Refining an antibody Fv against a RusA family nuclease

The target is a bacterial RusA family crossover junction endodeoxyribonuclease. The site is a helical surface of aromatic, aliphatic and charged side chains, bordered by a strand and nearby loops.

Target sequence: MTSAVWDKRTFLRKILDKDDATVALVFEVPGDPKPYSPAKKGPFGWYDPRSPEKETARWYFRVQYSLPPIRKAVAVGFVFEMPIPKSWSKKKRKAAANGEMPHQTKPDIDNLIKLIADCMKGIVLRDDNQIAKLSPEPVKKYSEKPKTTIWVTEL

Starting antibody Fv: VH: QVQLVQSGAEVKKPGASVKVSCKASGYDEEDGLLHWVRQAPGQGLEWMGETLPFTDKKTYNEKFKGKATMTRDTSTSTAYMELSSLRSEDTAVYYCTIRNPRPMYLNYWGQGTLVTVSS VL: DIVMTQTPLSLSVTPGQPASISCRSSQSLEDDDFGQMLEWYLQKPGQSPKLLIYKASNRASGVPDRFSGSGSGTGFTLKISRVEAEDVGVYYCFQLKFKPLTFGGGTKLEIK

In silico complex, binder last:
């Protein structure tokens, strides 16, 4: 299956057009998507090198979601819009922006999912173990405006 | 270097409406929240609502539901607040402000727009 | 709605002397993820408000170290260790944990 082009509007229409009263919650986290990084040992013990990025992402979830955390199992979809390297030619940059090039470098998509799922814990979800399904399929692609889009649907 | 420039002062009669603009320059503002705050003459600050520039989501202070309508044009980096059915107690300075806890705890305020409602 | 109560309503301070402004919230502003969701602003005469303190105790960029914030839960304090002429204006506390977001009533600082 190819997911060379992913469109937020297309996804939302598919969910809304089903007419089954299922509504996805949609969250957006602006900025370059960042991957999970394991804890590191520092002079004062172990620390999380992604703590600033997690705090920022968690703030964006908090400002978008003011209800108690969801307790039910959920399906979660992800679109990671990655920065286009500025060192690339204008032709290559345009091809990337138009969705003509798959993103096939680091960071790994599973590490991107892991960081964002952790950031939803305690705000949108009670625990990320509630994620029973990754739906729609996660996508990592180039974009001129990097951000992460997340859909959460109660099962 | 970041600036929020608001439209000029307005004088309106009761029952009219007014649309205040707030244009951001000096950075890409999709990362921050945009709030509207009012200050009646000689009074304190009052939060009216917020828009999330990276989504279509908005939250209004219940006091201003039906009075205020917040919109945004991301192509011009301009936010708008329209006040309808103006009354004398709507006389105030209206501020837009952008805030983001990261990357730098952005907190920038427009210069304010005085809306005067007089019969 | 969360009520934010500031005291005093005004104070008049000799330059070089300390000042202290109190803010109480009707509910705890402590958040498990974000700490104390309380800010302090200064509005100088004729100007827009300017952020001084965030998360109750952190100075914003460019704010002199004579300003300090403290407190937790429902009680918060802004201190100015040595008041200068440029500190004149109205100080507001602001809570951002509960919607609608609410300001305190303000504390006017004047120079004797």
């Amino acid at each position: 299956m190819t997911s060379a082009v992913w469109d937020k509007r297309t996804f939302l229409r598919k969910i809304l057009d089903k007419d089954d009263a299922t509504v996805a919650l949609v969250f957006e986290v602006p900025g370059d998507p960042k991957p999970y990084s394991p804890a590191k040992k520092g002079p004062f013990g172990w620390y999380d090198p992604r703590s600033p990025e997690k705090e920022t992402a968690r703030w964006y979830f908090r400002v978008q979601y003011s209800l108690p955390p969801i307790r039910k199992a959920v399906a979660v979809g992800f679109v990671f819009e990655m920065p286009i390297p500025k060192s690339w030619s204008k032709k290559k940059r345009k091809a990337a922006a138009n969705g003509e090039m798959p993103h096939q470098t680091k960071p790994d998509i599973d590490n991107l999912i892991k960081l964002i799922a952790d950031c939803m814990k305690g705000i949108v979800l009670r625990d990320d173990n509630q994620i029973a399904k990754l739906s729609p399929e996660p996508v990592k692609k180039y974009s001129e405006k990097p951000k992460t889009t997340i859909w959460v649907t109660e099962l | 270097q970041v600036q929020l420039v608001q439209s000029g002062a307005e004088v309106k009669k009761p029952g009219a409406s007014v649309k205040v603009s707030c244009k951001a320059s000096g950075y890409d503002e999709e990362d921050g929240l945009l709030h509207w705050v009012r200050q009646a003459p000689g009074q304190g600050l009052e939060w009216m609502g917020e828009t999330l520039p990276f989504t279509d989501k908005k939250t209004y202070n219940e006091k201003f539901k039906g009075k205020a309508t917040m919109t945004r044009d991301t192509s011009t980096s301009t936010a708008y607040m329209e006040l309808s059915s103006l009354r004398s107690e709507d006389t105030a300075v209206y501020y837009c402000t952008i805030r983001n806890p990261r990357p730098m705890y952005l907190n920038y305020w427009g210069q304010g727009t005085l809306v005067t409602v007089s019969s | 709605d969360i009520v934010m109560t500031q005291t005093p309503l005004s104070l008049s301070v000799t330059p070089g002397q300390p000042a202290s402004i109190s803010c109480r919230s009707s509910q705890s502003l402590e958040d498990d993820d974000f700490g104390q969701m309380l800010e302090w602003y200064l509005q100088k005469p004729g100007q827009s408000p300017k952020l001084l303190i965030y998360k109750a105790s952190n100075r914003a960029s460019g704010v002199p170290d004579r300003f300090s914030g403290s407190g937790s839960g429902t009680g918060f304090t802004l201190k100015i260790s040595r008041v200068e002429a440029e500190d004149v204006g109205v100080y507001y506390c602001f809570q951002l944990k509960f919607k609608p977001l609410t300001f305190g009533g303000g504390t006017k600082l004047e120079i004797k």

All structures and binding effects here are computed predictions, not measurements. Antibody residues are labelled heavy or light and numbered sequentially along each chain.

The first candidate combines heavy L33N and F54Q. The leucine rests against target W59 and V63, and the phenylalanine against target E28 and P30. The edited binder is predicted to underperform the running best, here the starting design, by a wide margin. It cannot be placed reliably on the target, perhaps because polar amides replace two hydrophobic contacts.

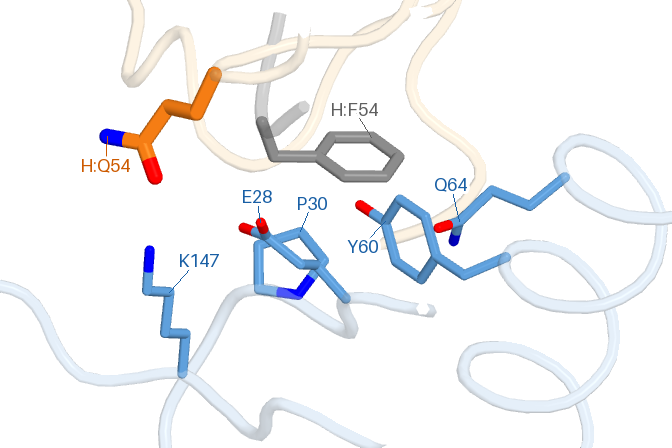
Heavy F54Q is overlaid on the earlier pose near target E28, P30 and Y60, with the old side chain gray, the new one orange and target residues blue. The close-ups each come from a single predicted structure, whose polar contacts are dashed; a bond that most other predictions lack is treated as absent in the text.

Light D31E lengthens an acid that forms a salt bridge with target R62. When you put it into the binder, predicted affinity holds. The glutamate keeps the bridge and lies against the arginine, suggesting that either length serves. The running best stays.

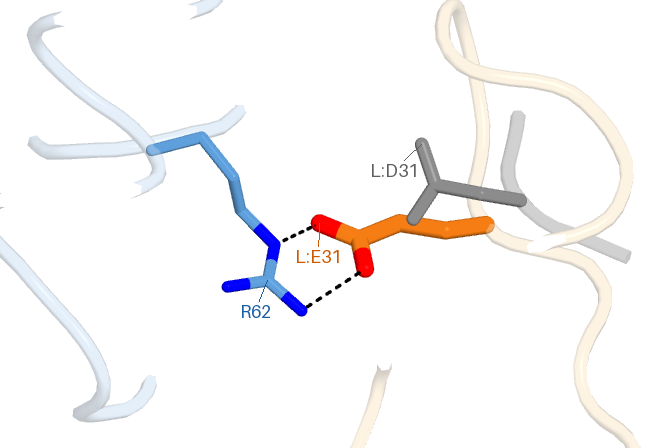
Light D31E is shown with target R62.

Next come heavy D31S and E50R. The aspartate contacts target P30 and makes a backbone hydrogen bond to target Y60, while the glutamate grazes target V63. This variant is expected to bind far less tightly than the running best. Its placement is uncertain, so contacts cannot explain the loss.

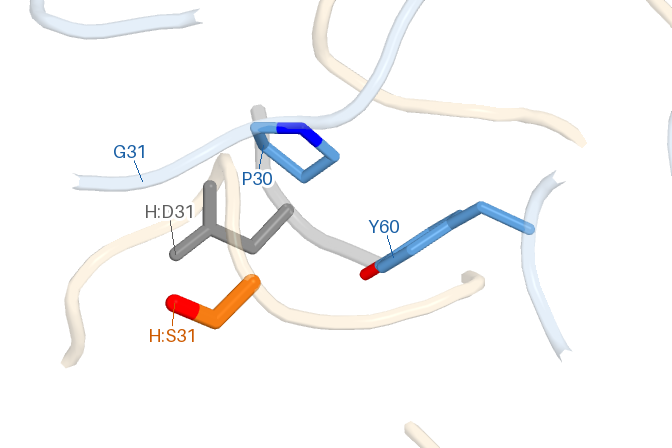
Heavy D31S appears beside target P30, G31 and Y60.

Another candidate joins heavy F54Y with light F34L and F98Y. Heavy F54 meets target E28 and P30, light F34 lies across target R58, W59 and R62, and light F98 makes no lasting contact. The predicted effect on binding is a reduction. No dependable pose emerges, and the cause could lie with any of these edits.

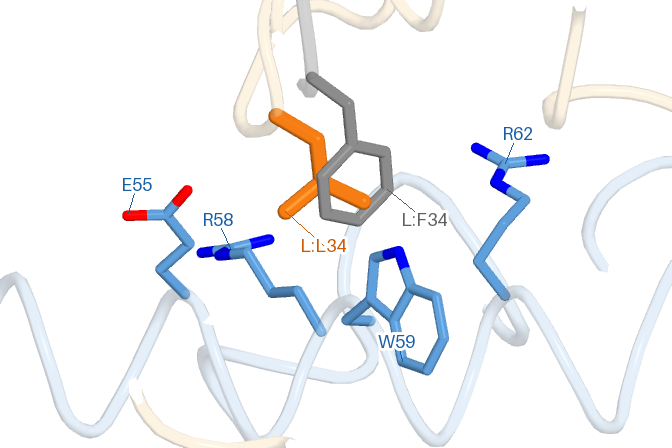
Light F34L is shown among target E55, R58, W59 and R62.

Heavy E30A and E50N arrive with light F34R. Heavy E30 brushes target P30 and K145, heavy E50 brushes target V63, and light F34 covers target R58, W59 and R62. In the prediction, this binder falls far short of the running best. Its pose is unresolved, though an arginine beside two target arginines could plausibly be repelled.

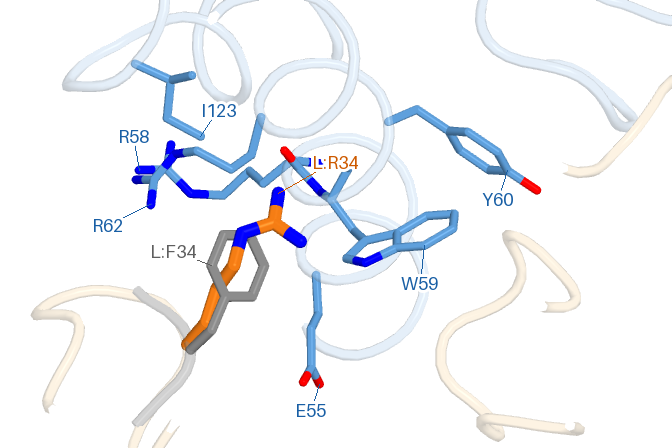
Light F34R is overlaid on the earlier pose near target R58, W59 and R62.

Now heavy F54Y is paired with heavy N100G. The phenylalanine contacts target E28 and P30, and the asparagine just reaches target Y60. With both edits in, computed affinity is about unchanged, and neither is kept. The tyrosine meets target P30 and K145, and the glycine has no stable partner. Heavy R99 and M104 take over from heavy P101 against target W59, so gains and losses may cancel.

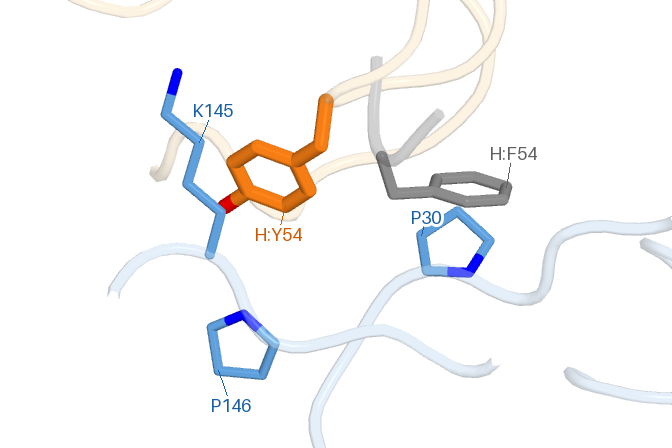
Heavy F54Y is shown near target P30 and K145, with the old binder overlaid on the new pose.

The next candidate carries heavy D31N with light K55R and K99N. Heavy D31 engages target P30 and Y60, light K55 forms a salt bridge with target E55, and light K99 skims target V63. The variant is expected to bind much more weakly than the running best. Without a trustworthy pose, the reason stays open.

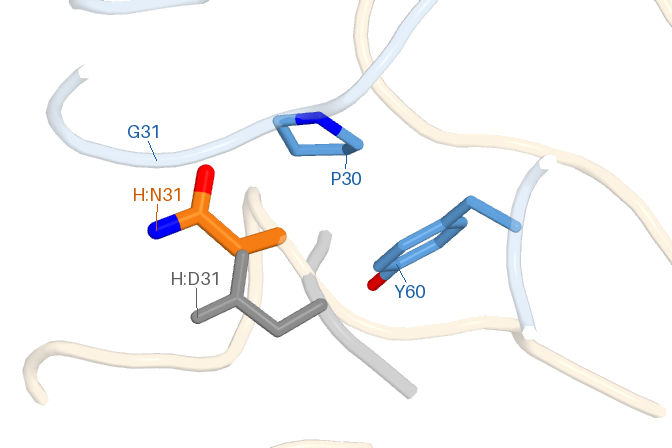
Heavy D31N appears with target P30, G31 and Y60.

Heavy N100F puts an aromatic ring where the asparagine only grazes target Y60. The predicted effect is an improvement, and this becomes the running best. The ring itself merely brushes target W59, but heavy R99, P101 and R102 gain contacts with target W59, T56 and P52, respectively. The benefit therefore seems indirect, perhaps from settling the CDR-H3 loop against the helix.

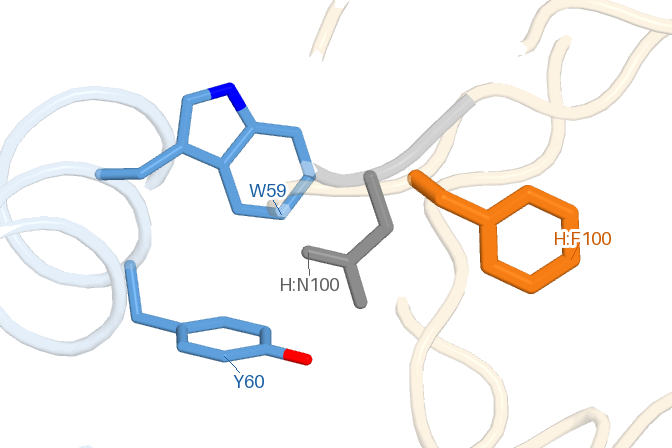
Heavy N100F is shown beside target W59 and Y60.

Heavy T55S removes a methyl group from a residue resting against target E28. The binder is predicted to perform like the running best, which stays. The serine hydrogen bonds to that glutamate, but the pose shifts and heavy F54 trades target E28 and Y60 for K145, possibly offsetting the new bond.

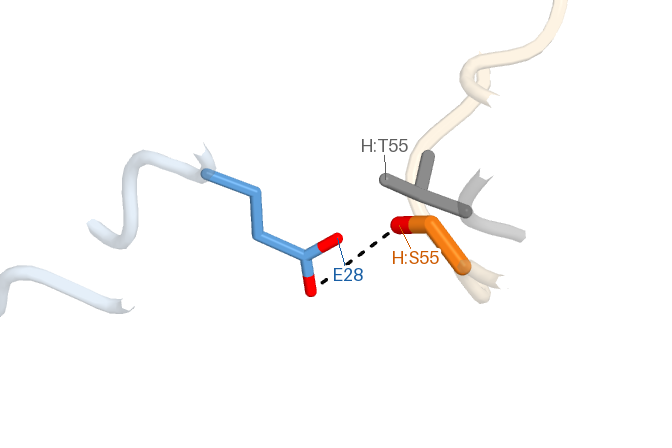
Heavy T55S appears next to target E28.

Light Q27S and D33S follow. In the running best, the glutamine has no regular partner and the aspartate only skims target I123. When you put both serines in, modelled affinity holds, and neither is kept. Light S27 stays uninvolved and light S33 grazes target R58 and I123, so little appears to be gained or lost.

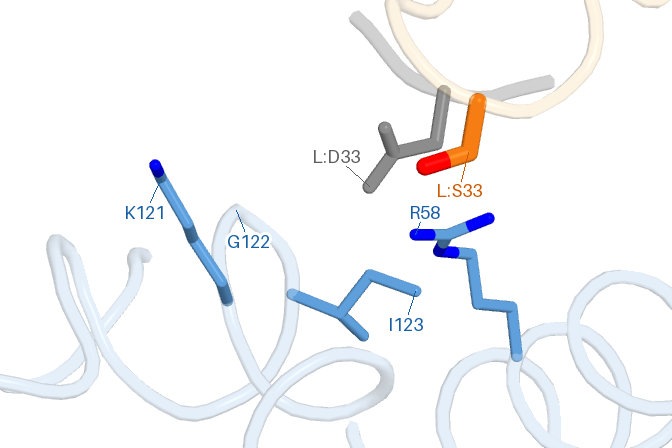
Light D33S is shown near target R58, G122 and I123.

Heavy L33F and K57R are combined with light K97L. Heavy L33 sits against target W59 and V63, heavy K57 hydrogen bonds to target Q64 and the target V26 backbone, and light K97 has no consistent contact. This variant is expected to bind far less tightly. It has no reliable placement, and crowding by the larger ring at heavy position 33 is one possible cause.

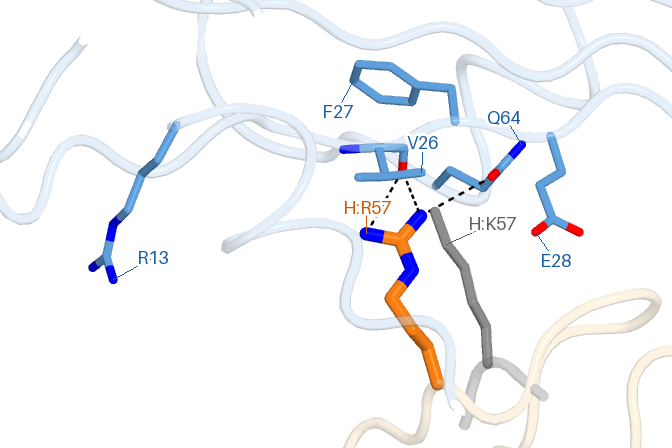
Heavy K57R appears with target V26, E28 and Q64.

Consider heavy D31T with heavy F54L. The aspartate makes a backbone hydrogen bond to target Y60, and the phenylalanine touches target E28, P30 and Y60. The computed effect on binding is a gain, and both edits carry forward. The threonine keeps the backbone bond and adds contact with target P30, while the leucine retains target E28 and P30. A better fit around the proline may outweigh contacts lost by heavy K57, heavy M104 and light K99, though neither edit can be credited alone.

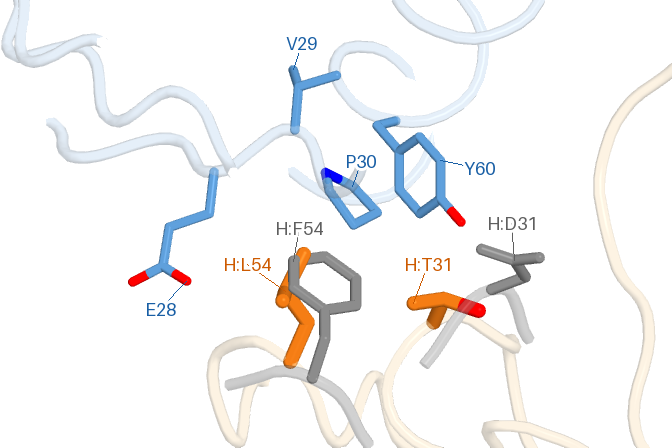
Heavy F54L and D31T are shown around target E28, V29, P30 and Y60.

Heavy R102Y comes with light D33N and F34N. Heavy R102 brushes target P52 and T56, light D33 now pairs with target R62 and touches target I123, and light F34 spans target R58, W59 and R62. The binder is predicted to underperform the running best severely. Heavy Y102 meets target E55 and light N33 meets target R58, but light N34 scarcely reaches target R62. Losing both aromatic packing and a salt bridge is a likely reason.

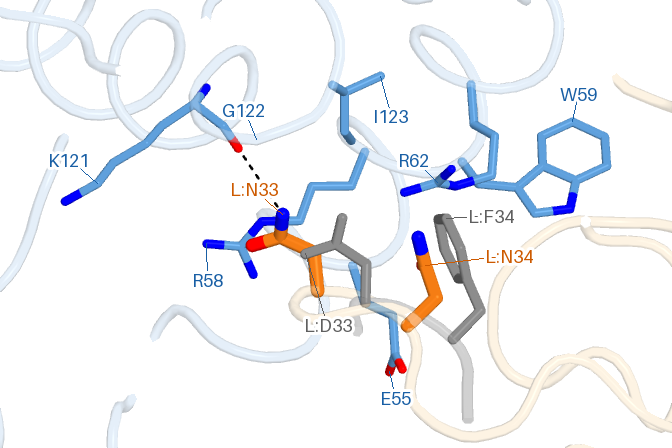
Light D33N and F34N appear among target R58, W59, R62 and I123.

Another candidate combines heavy T55G and F100S with light D31S. Heavy T55 rests on target E28, heavy F100 grazes target W59, and light D31 pairs with target R62. When you make these edits, predicted affinity falls. The glycine only skims target E28 and Q64, neither serine holds a contact, and light D33 also loses its bridge to target R62. Taking both acids from that arginine probably contributes.

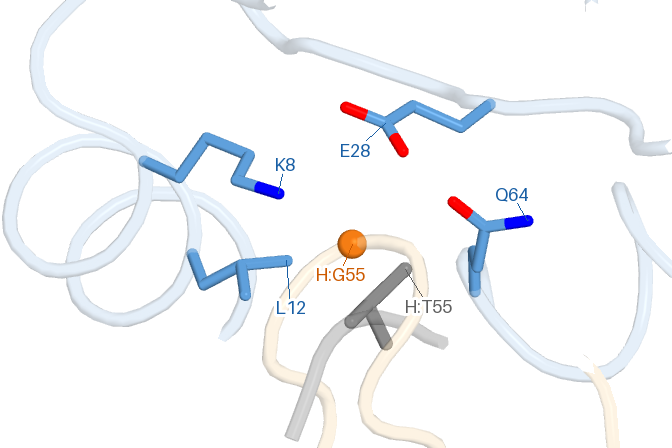
Heavy T55G is shown near target E28 and Q64.

Heavy T55N and K57R are joined by light D33F. Heavy T55 touches target E28, heavy K57 touches target Q64, and light D33 bridges to target R62 while contacting target I123. The variant is expected to bind more tightly than the running best, and replaces it. Heavy N55 adds a hydrogen bond to target Q64, heavy R57 bonds to the backbone of target V26 and Q64, and light F33 lies against target R58, G122 and I123. Together these seem to more than repay the lost salt bridge.

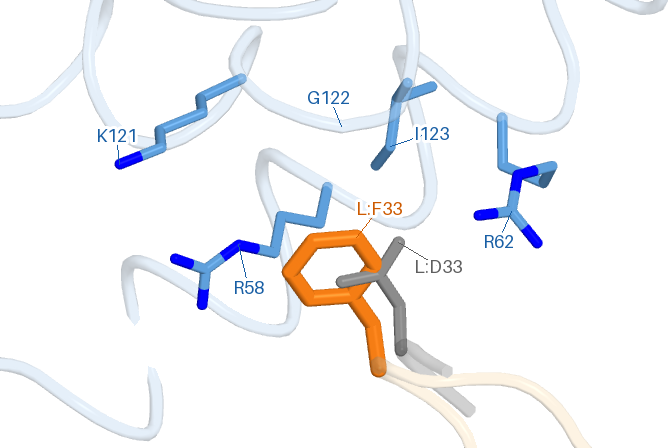
Light D33F appears with target R58, R62, G122 and I123.

Light F34L and M37V shrink two side chains. The phenylalanine covers target R58, W59 and R62, while the methionine just reaches target R62. The predicted effect is a reduction in binding. The leucine keeps only target R62 and the valine has no lasting contact, suggesting that the smaller residues cannot span this patch.

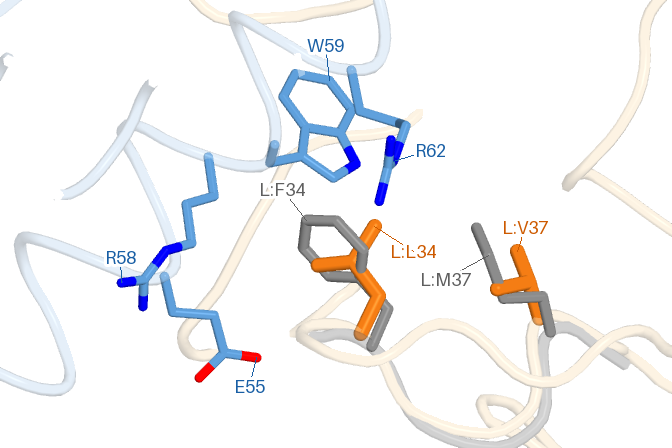
Light F34L and M37V are shown with target E55, R58, W59 and R62.

The overall best design carries heavy D31T, F54L, T55N, K57R and N100F with light D33F. It is predicted to bind far better than the start, with a confidently modelled interface.

Final sequence: VH: QVQLVQSGAEVKKPGASVKVSCKASGYDEETGLLHWVRQAPGQGLEWMGETLPLNDRKTYNEKFKGKATMTRDTSTSTAYMELSSLRSEDTAVYYCTIRFPRPMYLNYWGQGTLVTVSS VL: DIVMTQTPLSLSVTPGQPASISCRSSQSLEDDFFGQMLEWYLQKPGQSPKLLIYKASNRASGVPDRFSGSGSGTGFTLKISRVEAEDVGVYYCFQLKFKPLTFGGGTKLEIK

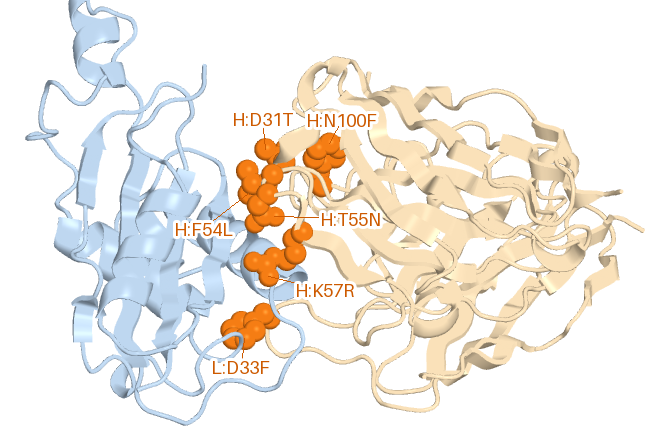
The final complex shows the target in pale blue and the binder in pale orange, with side chains that differ from the start as orange spheres.

The predictions favor hydrophobic cover around target W59, supplied by leucine at heavy 33 and phenylalanine at light 34. Every candidate replacing either fares worse, although always alongside other edits. Phenylalanine at heavy 100, the only gain isolated to one edit, appears to help neighboring loop residues reach the same helix. Around this center, the favored design matches charges, with an acid at light 31 for target R62, light K55 for target E55 and heavy E30 for target K145.

At the edges, the predictions favor heavy T31 and L54 together around target P30. They also favor the hydrogen bond donors heavy N55 and R57 near target Q64 and V26, combined with an aromatic light F33 against target G122 and I123. They argue against small or polar replacements in the hydrophobic center, and against leaving target R62 without an acidic partner. More tentatively, they discourage enlarging heavy L33 or replacing heavy E50.